# Changing an antibody against a DUF3126 family protein

The target is a DUF3126 family protein from Hyphomicrobiales, possibly a single domain of it: MDRAELDRLQDYLRRMLNPEIGLATRARVENMAEVILGDEPIGRVTLDDEDGDRSFNVTVPIEMPAVNPNLNEAVRGKFGNQKLRVVPRPKKTDSSEIYLDDEYIAVLFRDDASGRSWTFEMAVLDIDLEPEE

The starting antibody Fv, numbered sequentially along each chain, is: VH: EVQLQQSGADLVKPGASVKLSCTASGFFIIFFINHWVKQRPEQGLEWIGRIIPFRSHTKYDPKFQGKATITTDTSSNTAYLQLSSLTSEDTAVYYCASRLLILTKRRDYWGQGTSVTVSS VL: DIQMTQSPASLSASVGETVTITCRASGNVGNLLAWYQQKQGKSPQLLVYSASKLADGVPSRFSGSGSGTQYSLKINSLQPEDFGSYYCQHRYNGTATFGGGTKLEIK

Structure prediction before any mutation:
């Protein structure tokens, strides 16, 4: 990832998820960045440049509280964003859809049978990062 | 396991339209860039176009602009190819193919193909 | 847009031989070049992406190389299951054009 691309992605994630999001890279770890919220690493971004529709896979672990589990509150709390909604899929207990207001933006996967560990996954494409006219 | 299942063979008349389907299982279609490919009998592969399902952004090869329309339905995990104003040149096998956006499995996936025959 | 010229159009070779198929792009495709194998009556299968990276499950006797406008697929030590058709494809700028294909026949 070059610096300009990383900056556009950071701006996008700030608009979609939280304005305090930062992206941090490490030397010799190419095509990957950490997602930082405040001073805390919360997840990662991985670049897929297999074709001209370059994409970024955003992955954030979500832990369910042991007391009064609520996926909406867990996701909203992780990102500090009350506009996020977790919508269960019909007949599927291992995954849910995530909306920002009414826009379908990501999927939430259950990591194991306990239901305590979940993973937020979002794909961002280059066309999503282009300035609106 | 990720699989792409395409609709069955079609026999259609010239001038008609046909809508082919490609249903993903084992993963979410919003993580697929869906491509469509044409192969006429005893001929090579021709790229038709692709769609980014979450945002419905499409690109087409100029030869198929106006002929083909690619759409998706995320609730049914299905992509569609509609072909209009059919002629004998449209007799072919049509493949859907997808690139998975989740990097832990870096695989292209191909459907089994759908045969379309345009009778004259 | 970018045209793909693939050669040879057909090729006969014996089991155990090494063959090379070439693909030339009319413009720089930035290593966004894939190779596919299609056996008769089957869907195409990805062999190589990003010019030189092998897809999962592809035997190491296959290798891709090249950059800019010139690319090659090499098949070492041909096996009977390698017969079929081979296609290059660029994936540059959100579009994807196939080469004309190479029919590989095993003697």
């Amino acid at each position: 990832m070059d610096r300009a691309e990383l900056d556009r992605l950071q701006d996008y994630l700030r608009r979609m998820l939280n304005p305090e999001i930062g992206l941090a890279t490490r030397a010799r770890v190419e095509n990957m960045a950490e997602v930082i919220l405040g001073d805390e690493p919360i997840g990662r971004v991985t670049l897929d440049d297999e074709d001209g529709d370059r994409s970024f896979n955003v992955t954030v672990p979500i832990e369910m509280p042991a007391v009064n589990p609520n996926l909406n509150e867990a996701v909203r709390g992780k990102f500090g964003n009350q506009k996020l909604r977790v919508v269960p899929r019909p007949k599927k207990t291992d995954s849910s859809e995530i909306y920002l207001d009414d826009e379908y933006i990501a999927v939430l996967f259950r990591d194991d049978a306990s239901g305590r560990s979940w993973t937020f996954e979002m794909a961002v494409l280059d066309i999503d990062l282009e300035p609106e006219e | 396991e990720v699989q792409l299942q395409q609709s069955g063979a079609d026999l259609v008349k010239p001038g008609a339209s046909v809508k082919l389907s490609c249903t993903a299982s084992g993963f979410f279609i919003i993580f697929f860039i869906n491509h469509w490919v044409k192969q006429r009998p005893e001929q090579g592969l021709e790229w038709i176009g692709r769609i980014i399902p979450f945002r419905s952004h499409t690109k087409y090869d100029p030869k198929f602009q106006g002929k083909a329309t690619i759409t998706t339905d995320t609730s049914s995990n299905t992509a569609y190819l509609q072909l209009s104003s059919l002629t004998s040149e449209d007799t072919a096998v049509y493949y859907c193919a997808s690139r998975l956006l989740i990097l832990t499995k870096r695989r292209d996936y191909w459907g089994q193909g759908t045969s379309v025959t345009v009778s004259s | 847009d970018i045209q793909m010229t693939q050669s040879p159009a057909s090729l006969s070779a014996s089991v155990g031989e090494t063959v090379t198929i070439t693909c030339r792009a009319s413009g720089n495709v930035g290593n966004l070049l894939a190779w596919y194998q299609q056996k008769q009556g089957k869907s195409p299968q990805l062999l190589v992406y990003s010019a030189s990276k092998l897809a999962d499950g592809v035997p190491s006797r296959f290798s891709g190389s090249g950059s800019g406008t010139q690319y090659s697929l090499k098949i070492n030590s041909l096996q009977p299951e390698d017969f079929g058709s081979y296609y290059c494809q660029h994936r540059y700028n959100g579009t994807a054009t196939f080469g004309g294909g190479t029919k590989l026949e095993i003697k």

All structures and outcomes here are computed, and none has been confirmed by experiment.

## Trial 1: heavy-chain R99F, light-chain L32I

Heavy-chain R99F with light-chain L32I is strongly disfavored by the calculation. In the starting design, heavy-chain Arg99, in CDR-H3, forms salt bridges with target Asp48 and Asp51 and a hydrogen bond to the backbone of Asp53. Light-chain Leu32, in CDR-L1, rests against target Asp51.

The variant has no reliable modelled pose, so its contacts are unknown. Phenylalanine offers this acidic stretch neither charge nor side-chain hydrogen bonds, a plausible cause, though the two changes cannot be separated.

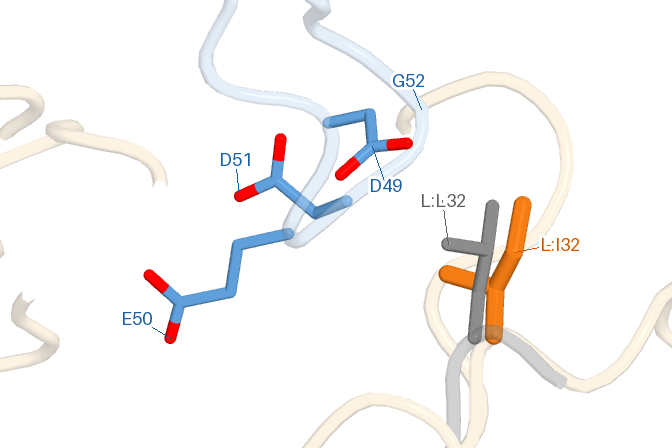
Light-chain L32I, laid onto the earlier design's pose near target Asp49 to Gly52, with the old side chain gray, the new one orange and target residues blue. These views use one predicted model apiece and draw its polar contacts as dashes; the text goes by what most predictions agree on, which may be fewer bonds.

## Trial 2: heavy-chain F31Y and I52M, light-chain S50D

With heavy-chain F31Y and I52M and light-chain S50D, predicted binding is greatly reduced. Heavy-chain Phe31, in CDR-H1, lies across target Val107, Phe109 and Glu121 to Ala123, and heavy-chain Ile52, in CDR-H2, meets target Leu125. Light-chain Ser50 only grazes target Glu50.

The model cannot place this variant with confidence. Tyrosine brings a hydroxyl to a largely nonpolar surface, methionine replaces a compact branched side chain with a flexible one, and aspartate puts negative charge near a glutamate. Any of these could contribute.

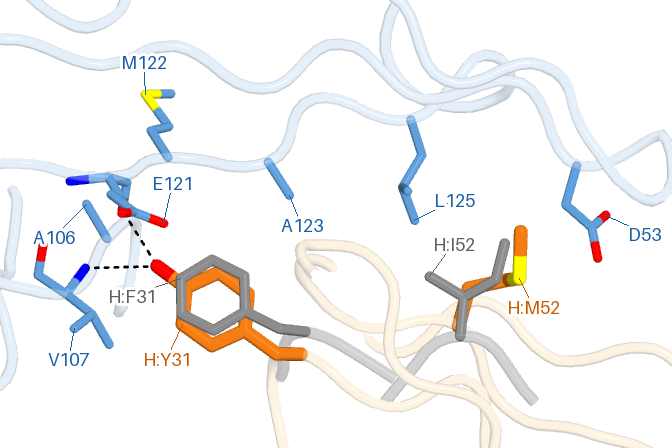
Heavy-chain F31Y and I52M, with target residues including Val107, Met122, Ala123 and Leu125.

## Trial 3: heavy-chain I52V and R99G

Pairing heavy-chain I52V with R99G brings a large predicted loss. No dependable pose emerges. Valine shortens the side chain that meets target Leu125, while glycine removes the one that pairs with target Asp48 and Asp51. Losing the arginine is chemically more drastic, but its effect is not isolated.

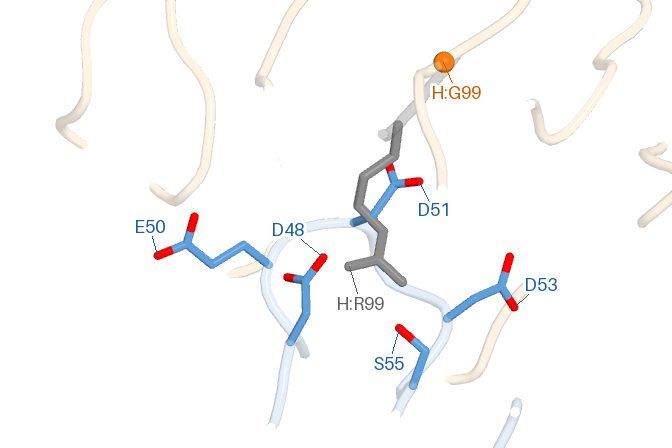
Heavy-chain R99G, with target Asp48, Glu50, Asp51, Asp53 and Ser55.

## Trial 4: heavy-chain I52Y, R99Q and L101T

The heavy-chain changes I52Y, R99Q and L101T are predicted to be very damaging together. The pose is again uncertain. Glutamine can donate hydrogen bonds but cannot replace arginine's salt bridges. Tyrosine adds bulk beside target Leu125, and threonine makes the CDR-H3 position facing target Ala123 smaller and more polar.

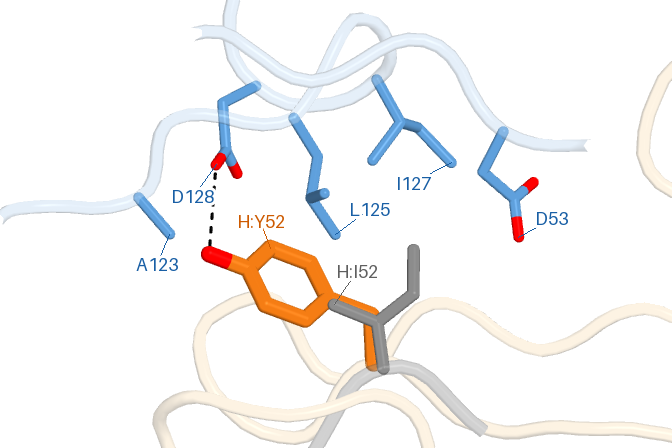
Heavy-chain I52Y, with target Asp53, Ala123, Leu125, Ile127 and Asp128.

## Trial 5: heavy-chain F27K, light-chain R91D

A design carrying heavy-chain F27K and light-chain R91D is far less likely to bind, by the model. Heavy-chain Phe27, in CDR-H1, sits against target Phe109. Light-chain Arg91, in CDR-L3, touches target Asp51 and makes a backbone-to-backbone hydrogen bond with Gly52.

With no trustworthy pose, the explanation rests on chemistry: lysine gives up an aromatic contact, and aspartate may be repelled by the target's acidic loop.

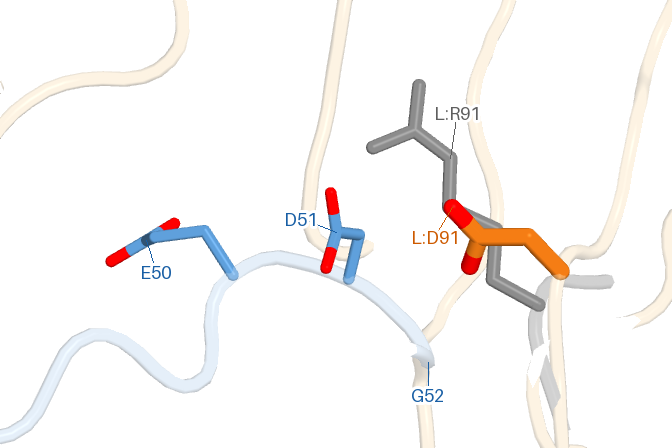
Light-chain R91D, with target Glu50, Asp51 and Gly52.

## Trial 6: heavy-chain L103F, light-chain G94N

After heavy-chain L103F and light-chain G94N, predicted binding is essentially unchanged. Heavy-chain Leu103, in CDR-H3, contacts target Thr46 and Asp48, whereas phenylalanine meets target Phe109. Light-chain Asn94 hydrogen-bonds to target Asp53, which the glycine only brushes.

Elsewhere, heavy-chain Arg99 takes over the salt bridge to target Asp53 from heavy-chain Arg50, and heavy-chain Arg55 loses its bridge to target Asp128. Gains and losses appear to cancel, and the starting design remains the best design so far.

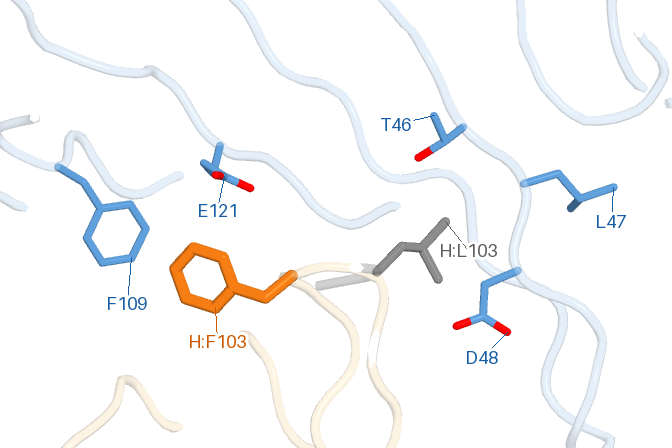
Heavy-chain L103F, with target Thr46, Leu47, Asp48, Phe109 and Glu121.

## Trial 7: heavy-chain F54L, light-chain L32Y

Heavy-chain F54L with light-chain L32Y is favored by the calculation. Heavy-chain position 54, in CDR-H2, has only marginal contact with the target before and after. Light-chain Leu32 meets just Asp51, but tyrosine covers the target loop from Asp49 to Gly52 and hydrogen-bonds to Asp49.

A broad ring with a hydrogen-bond donor suits an acidic loop, so tyrosine is the likelier contributor, though it is not tested alone. Heavy-chain Ile102 also gains contact with target Asn57 and Val107, while light-chain Arg91 loses its backbone bond to target Gly52. Both changes are carried forward.

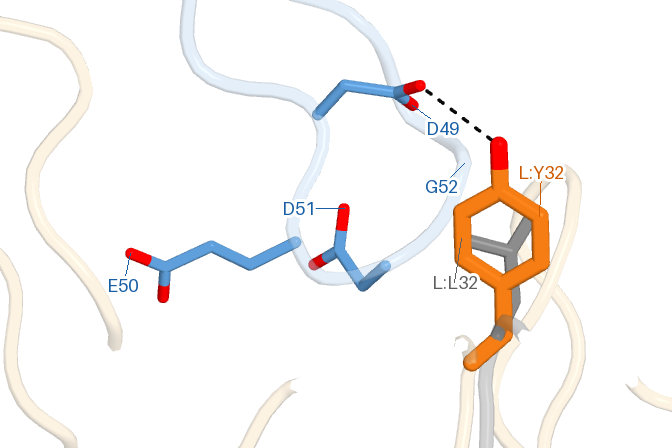
Light-chain L32Y, with target Asp49, Glu50, Asp51 and Gly52.

## Trial 8: heavy-chain I30M and I102L

Heavy-chain I30M and I102L are predicted to be tolerated, with no clear gain. At position 30, in CDR-H1, methionine touches target Tyr104 as isoleucine does. At position 102, in CDR-H3, leucine keeps target Glu121 and Ala123 and adds Met122, but gives up Asn57, Val107 and Phe109.

Both swaps preserve hydrophobic character, which may explain why contacts shift with little net effect. Neither is kept from this trial.

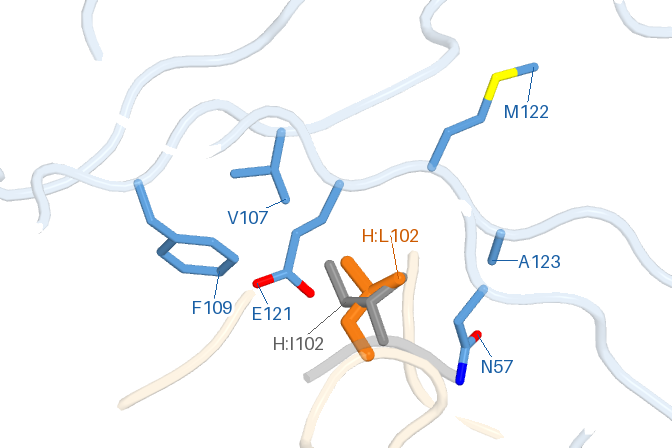
Heavy-chain I102L, with target Asn57, Val107, Phe109 and Glu121 to Ala123.

## Trial 9: heavy-chain F31V and R99S, light-chain R91Y

The calculation heavily disfavors heavy-chain F31V and R99S combined with light-chain R91Y. It finds no convincing pose. In the best design so far, heavy-chain Phe31 spans target Tyr104, Ala106 and Val107, a surface valine is probably too small to cover. Serine cannot reproduce the salt bridges of heavy-chain Arg99, and light-chain Tyr91 replaces another positive charge near target Asp51. Every replacement of Arg99 has accompanied a large predicted loss, though always alongside other changes.

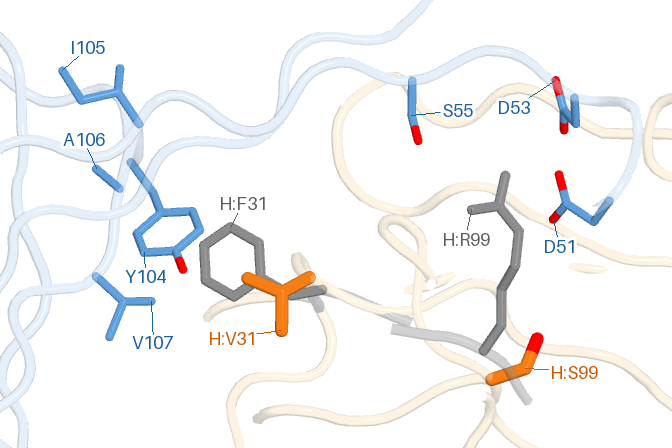
Heavy-chain R99S and F31V, with target residues including Asp51, Asp53 and Tyr104 to Val107.

## Trial 10: heavy-chain R55Y and H57I

Predicted binding is sharply reduced by heavy-chain R55Y and H57I. In CDR-H2, Arg55 forms a salt bridge with target Asp128, hydrogen-bonds to Tyr12 and leans on Ile127. Heavy-chain His57 also touches target Ile127.

The variant cannot be positioned reliably. Tyrosine forfeits the charge pairing, a reasonable suspect, while isoleucine removes a polar side chain at position 57.

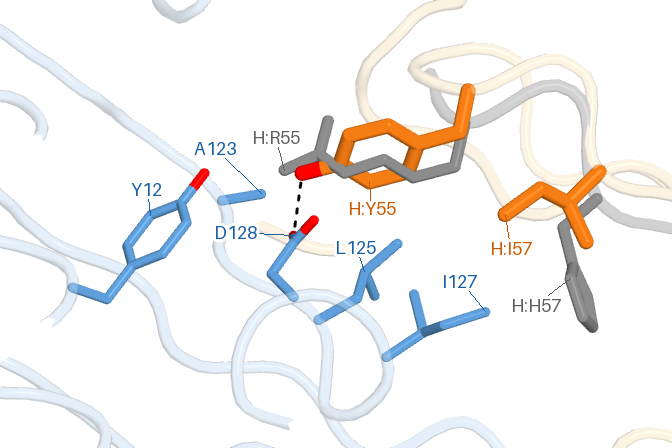
Heavy-chain R55Y and H57I, with target Tyr12, Ala123, Leu125, Ile127 and Asp128.

## Trial 11: heavy-chain I30M and T104Y, light-chain R91S

Together, heavy-chain I30M and T104Y and light-chain R91S yield a predicted gain. Heavy-chain Met30 preserves the contact with target Tyr104, and heavy-chain position 104 only skims target Asn57 with either side chain. Light-chain Ser91 trades arginine's contact with target Asp51 for hydrogen bonds to the backbone of Gly52, including the backbone-to-backbone bond lost in trial 7.

A small polar residue may fit this loop more closely, and positive charge appears dispensable here. However, some other contacts disappear, and no single change can be credited. All three enter the best design so far.

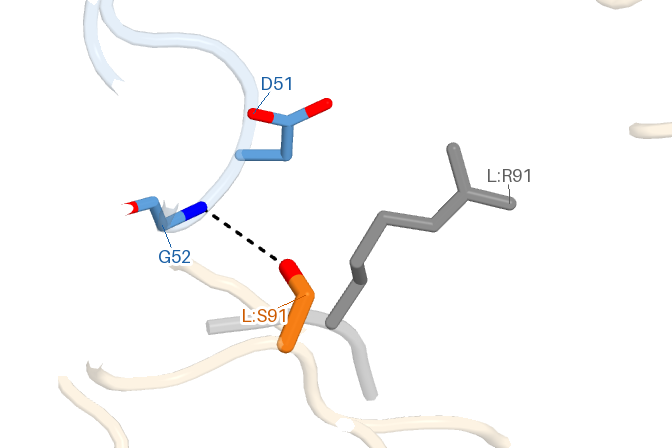
Light-chain R91S, with target Asp51 and Gly52.

## Trial 12: light-chain Y32W and N93T

Light-chain Y32W and N93T are predicted to be damaging. Tryptophan still covers target Glu50 to Gly52 and reaches Arg54, but it no longer lies against Asp49, and its hydrogen bond goes to that residue's backbone. Light-chain position 93 stays in faint contact with target Gly52. The larger ring may fit the loop less well than tyrosine, although threonine could also contribute.

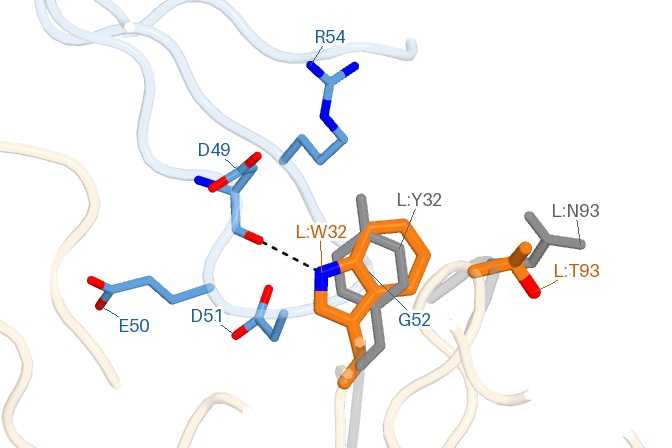
Light-chain Y32W and N93T, with target Asp49 to Gly52 and Arg54.

## Trial 13: heavy-chain I52F and L101I

A large predicted loss follows heavy-chain I52F and L101I. Phenylalanine keeps target Leu125 and adds Ile127, while isoleucine at 101 meets target Ala123 and Leu125 as leucine does.

Heavy-chain Arg55, however, loses contact with target Leu125 and Ile127, suggesting that the new ring displaces its neighbor. The contacts do not fully explain the size of the loss.

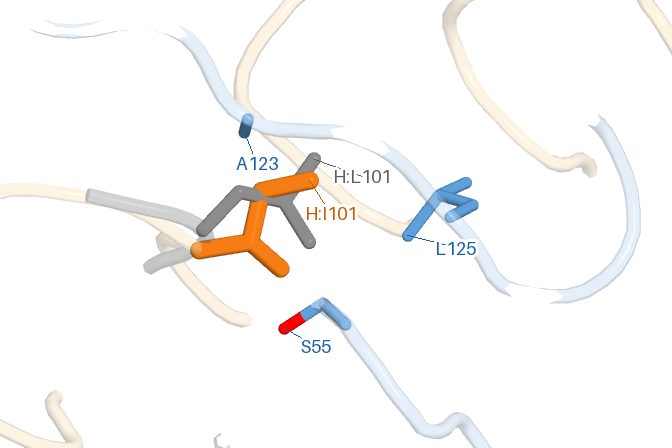
Heavy-chain L101I, with target Ser55, Ala123 and Leu125.

## Trial 14: heavy-chain L103V, light-chain Y32N

Heavy-chain L103V and light-chain Y32N leave the design much less likely to bind, by the model. Heavy-chain Leu103 touches target Phe109 and bonds to Glu121 through its backbone, whereas valine makes no stable contact. Light-chain Asn32 merely grazes target Asp49 and Asp51, losing tyrosine's coverage and hydrogen bond.

Both replacements seem too short. Heavy-chain Phe31, Leu101 and Ile102 also shed contacts, and new CDR-L3 backbone bonds to target Gly52 apparently fail to compensate.

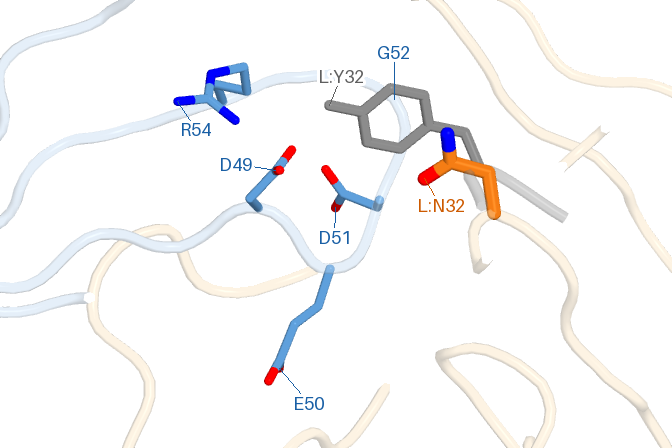
Light-chain Y32N, with target Asp49 to Gly52 and Arg54.

## Trial 15: heavy-chain F28P and H57N

The combination of heavy-chain F28P and H57N is predicted to be advantageous. In CDR-H1, Phe28 contacts target Arg89, Val107 and Phe109, but proline retains only Arg89. Heavy-chain Asn57 keeps histidine's contact with target Ile127, and heavy-chain Ile52 gains one with target Asp53.

These contacts do not readily explain the result. Proline restricts the backbone and might steady the loop, but that is conjecture. Both changes are carried forward.

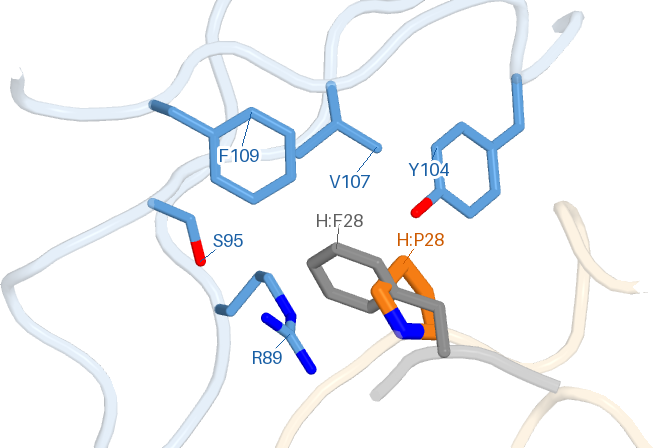
Heavy-chain F28P, with target Arg89, Ser95, Tyr104, Val107 and Phe109.

## Trial 16: heavy-chain I102L and L103P

With heavy-chain I102L and L103P, predicted binding is reduced. Leucine at 102 loses target Asn57 and Phe109. Proline at 103 picks up target Asn57 and keeps Glu121, but also leaves Phe109. Heavy-chain Arg106 loses its salt bridge to target Glu50, and light-chain Tyr32 its contact there.

Since I102L is tolerated in trial 8, proline distorting CDR-H3 is a plausible cause, though the surrounding sequence differs. Neither change is kept.

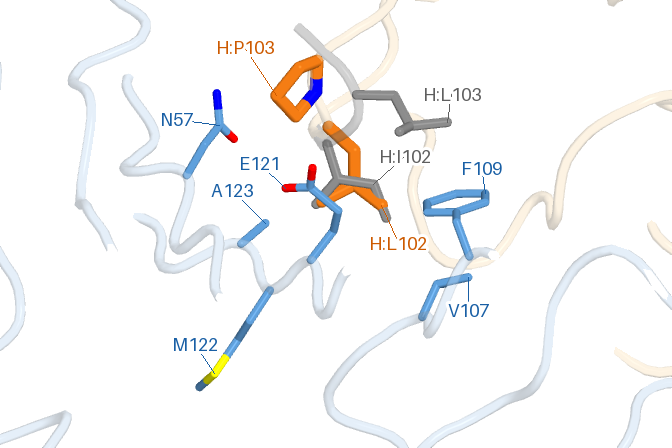
Heavy-chain I102L and L103P, with target Asn57, Val107, Phe109 and Glu121 to Ala123.

## The resulting design

The best design overall comes from trial 15. It carries heavy-chain F28P, I30M, F54L, H57N and T104Y and light-chain L32Y and R91S. Its interface is modelled with confidence, and its predicted binding is greatly improved over the start.

Its sequence is: VH: EVQLQQSGADLVKPGASVKLSCTASGFPIMFFINHWVKQRPEQGLEWIGRIIPLRSNTKYDPKFQGKATITTDTSSNTAYLQLSSLTSEDTAVYYCASRLLILYKRRDYWGQGTSVTVSS VL: DIQMTQSPASLSASVGETVTITCRASGNVGNYLAWYQQKQGKSPQLLVYSASKLADGVPSRFSGSGSGTQYSLKINSLQPEDFGSYYCQHSYNGTATFGGGTKLEIK

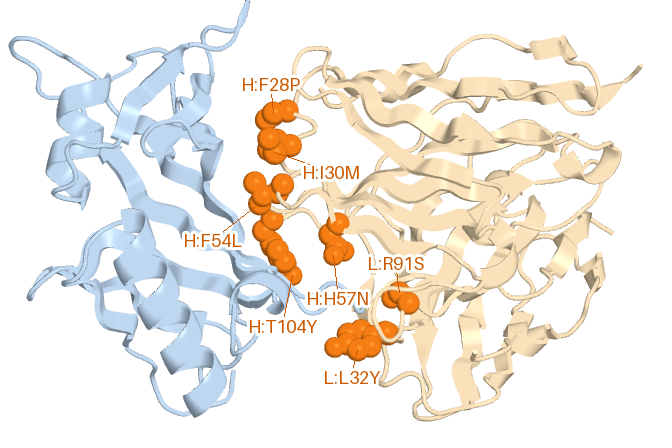
The whole final complex, with the target pale blue, the binder pale orange and side chains that differ from the start as orange spheres.

## What this target wants from a binder

These preferences are inferred from grouped changes. At the target's acidic stretch from Asp48 to Asp53, the predictions favor positive charge and hydrogen-bond donors: heavy-chain Arg99, supported by heavy-chain Arg50 and Arg106. On the same loop, they favor light-chain Tyr32 over smaller residues or tryptophan, and small, polar light-chain Ser91 beside target Gly52.

Across the target's strands, from Tyr104 to Phe109 and Glu121 to Leu125, they favor hydrophobic side chains of matching shape: heavy-chain Phe27, Phe31, Ile52, Leu101, Ile102 and Leu103. Heavy-chain position 30 accepts isoleucine or methionine, and position 28 needs no aromatic ring. Near target Ile127 and Asp128, they favor heavy-chain Arg55 with a polar neighbor at heavy-chain position 57.

The predictions argue against removing heavy-chain Arg99 or Arg55, placing acidic residues near the acidic loop, replacing heavy-chain Phe31 or Ile52, and putting valine or proline at heavy-chain position 103.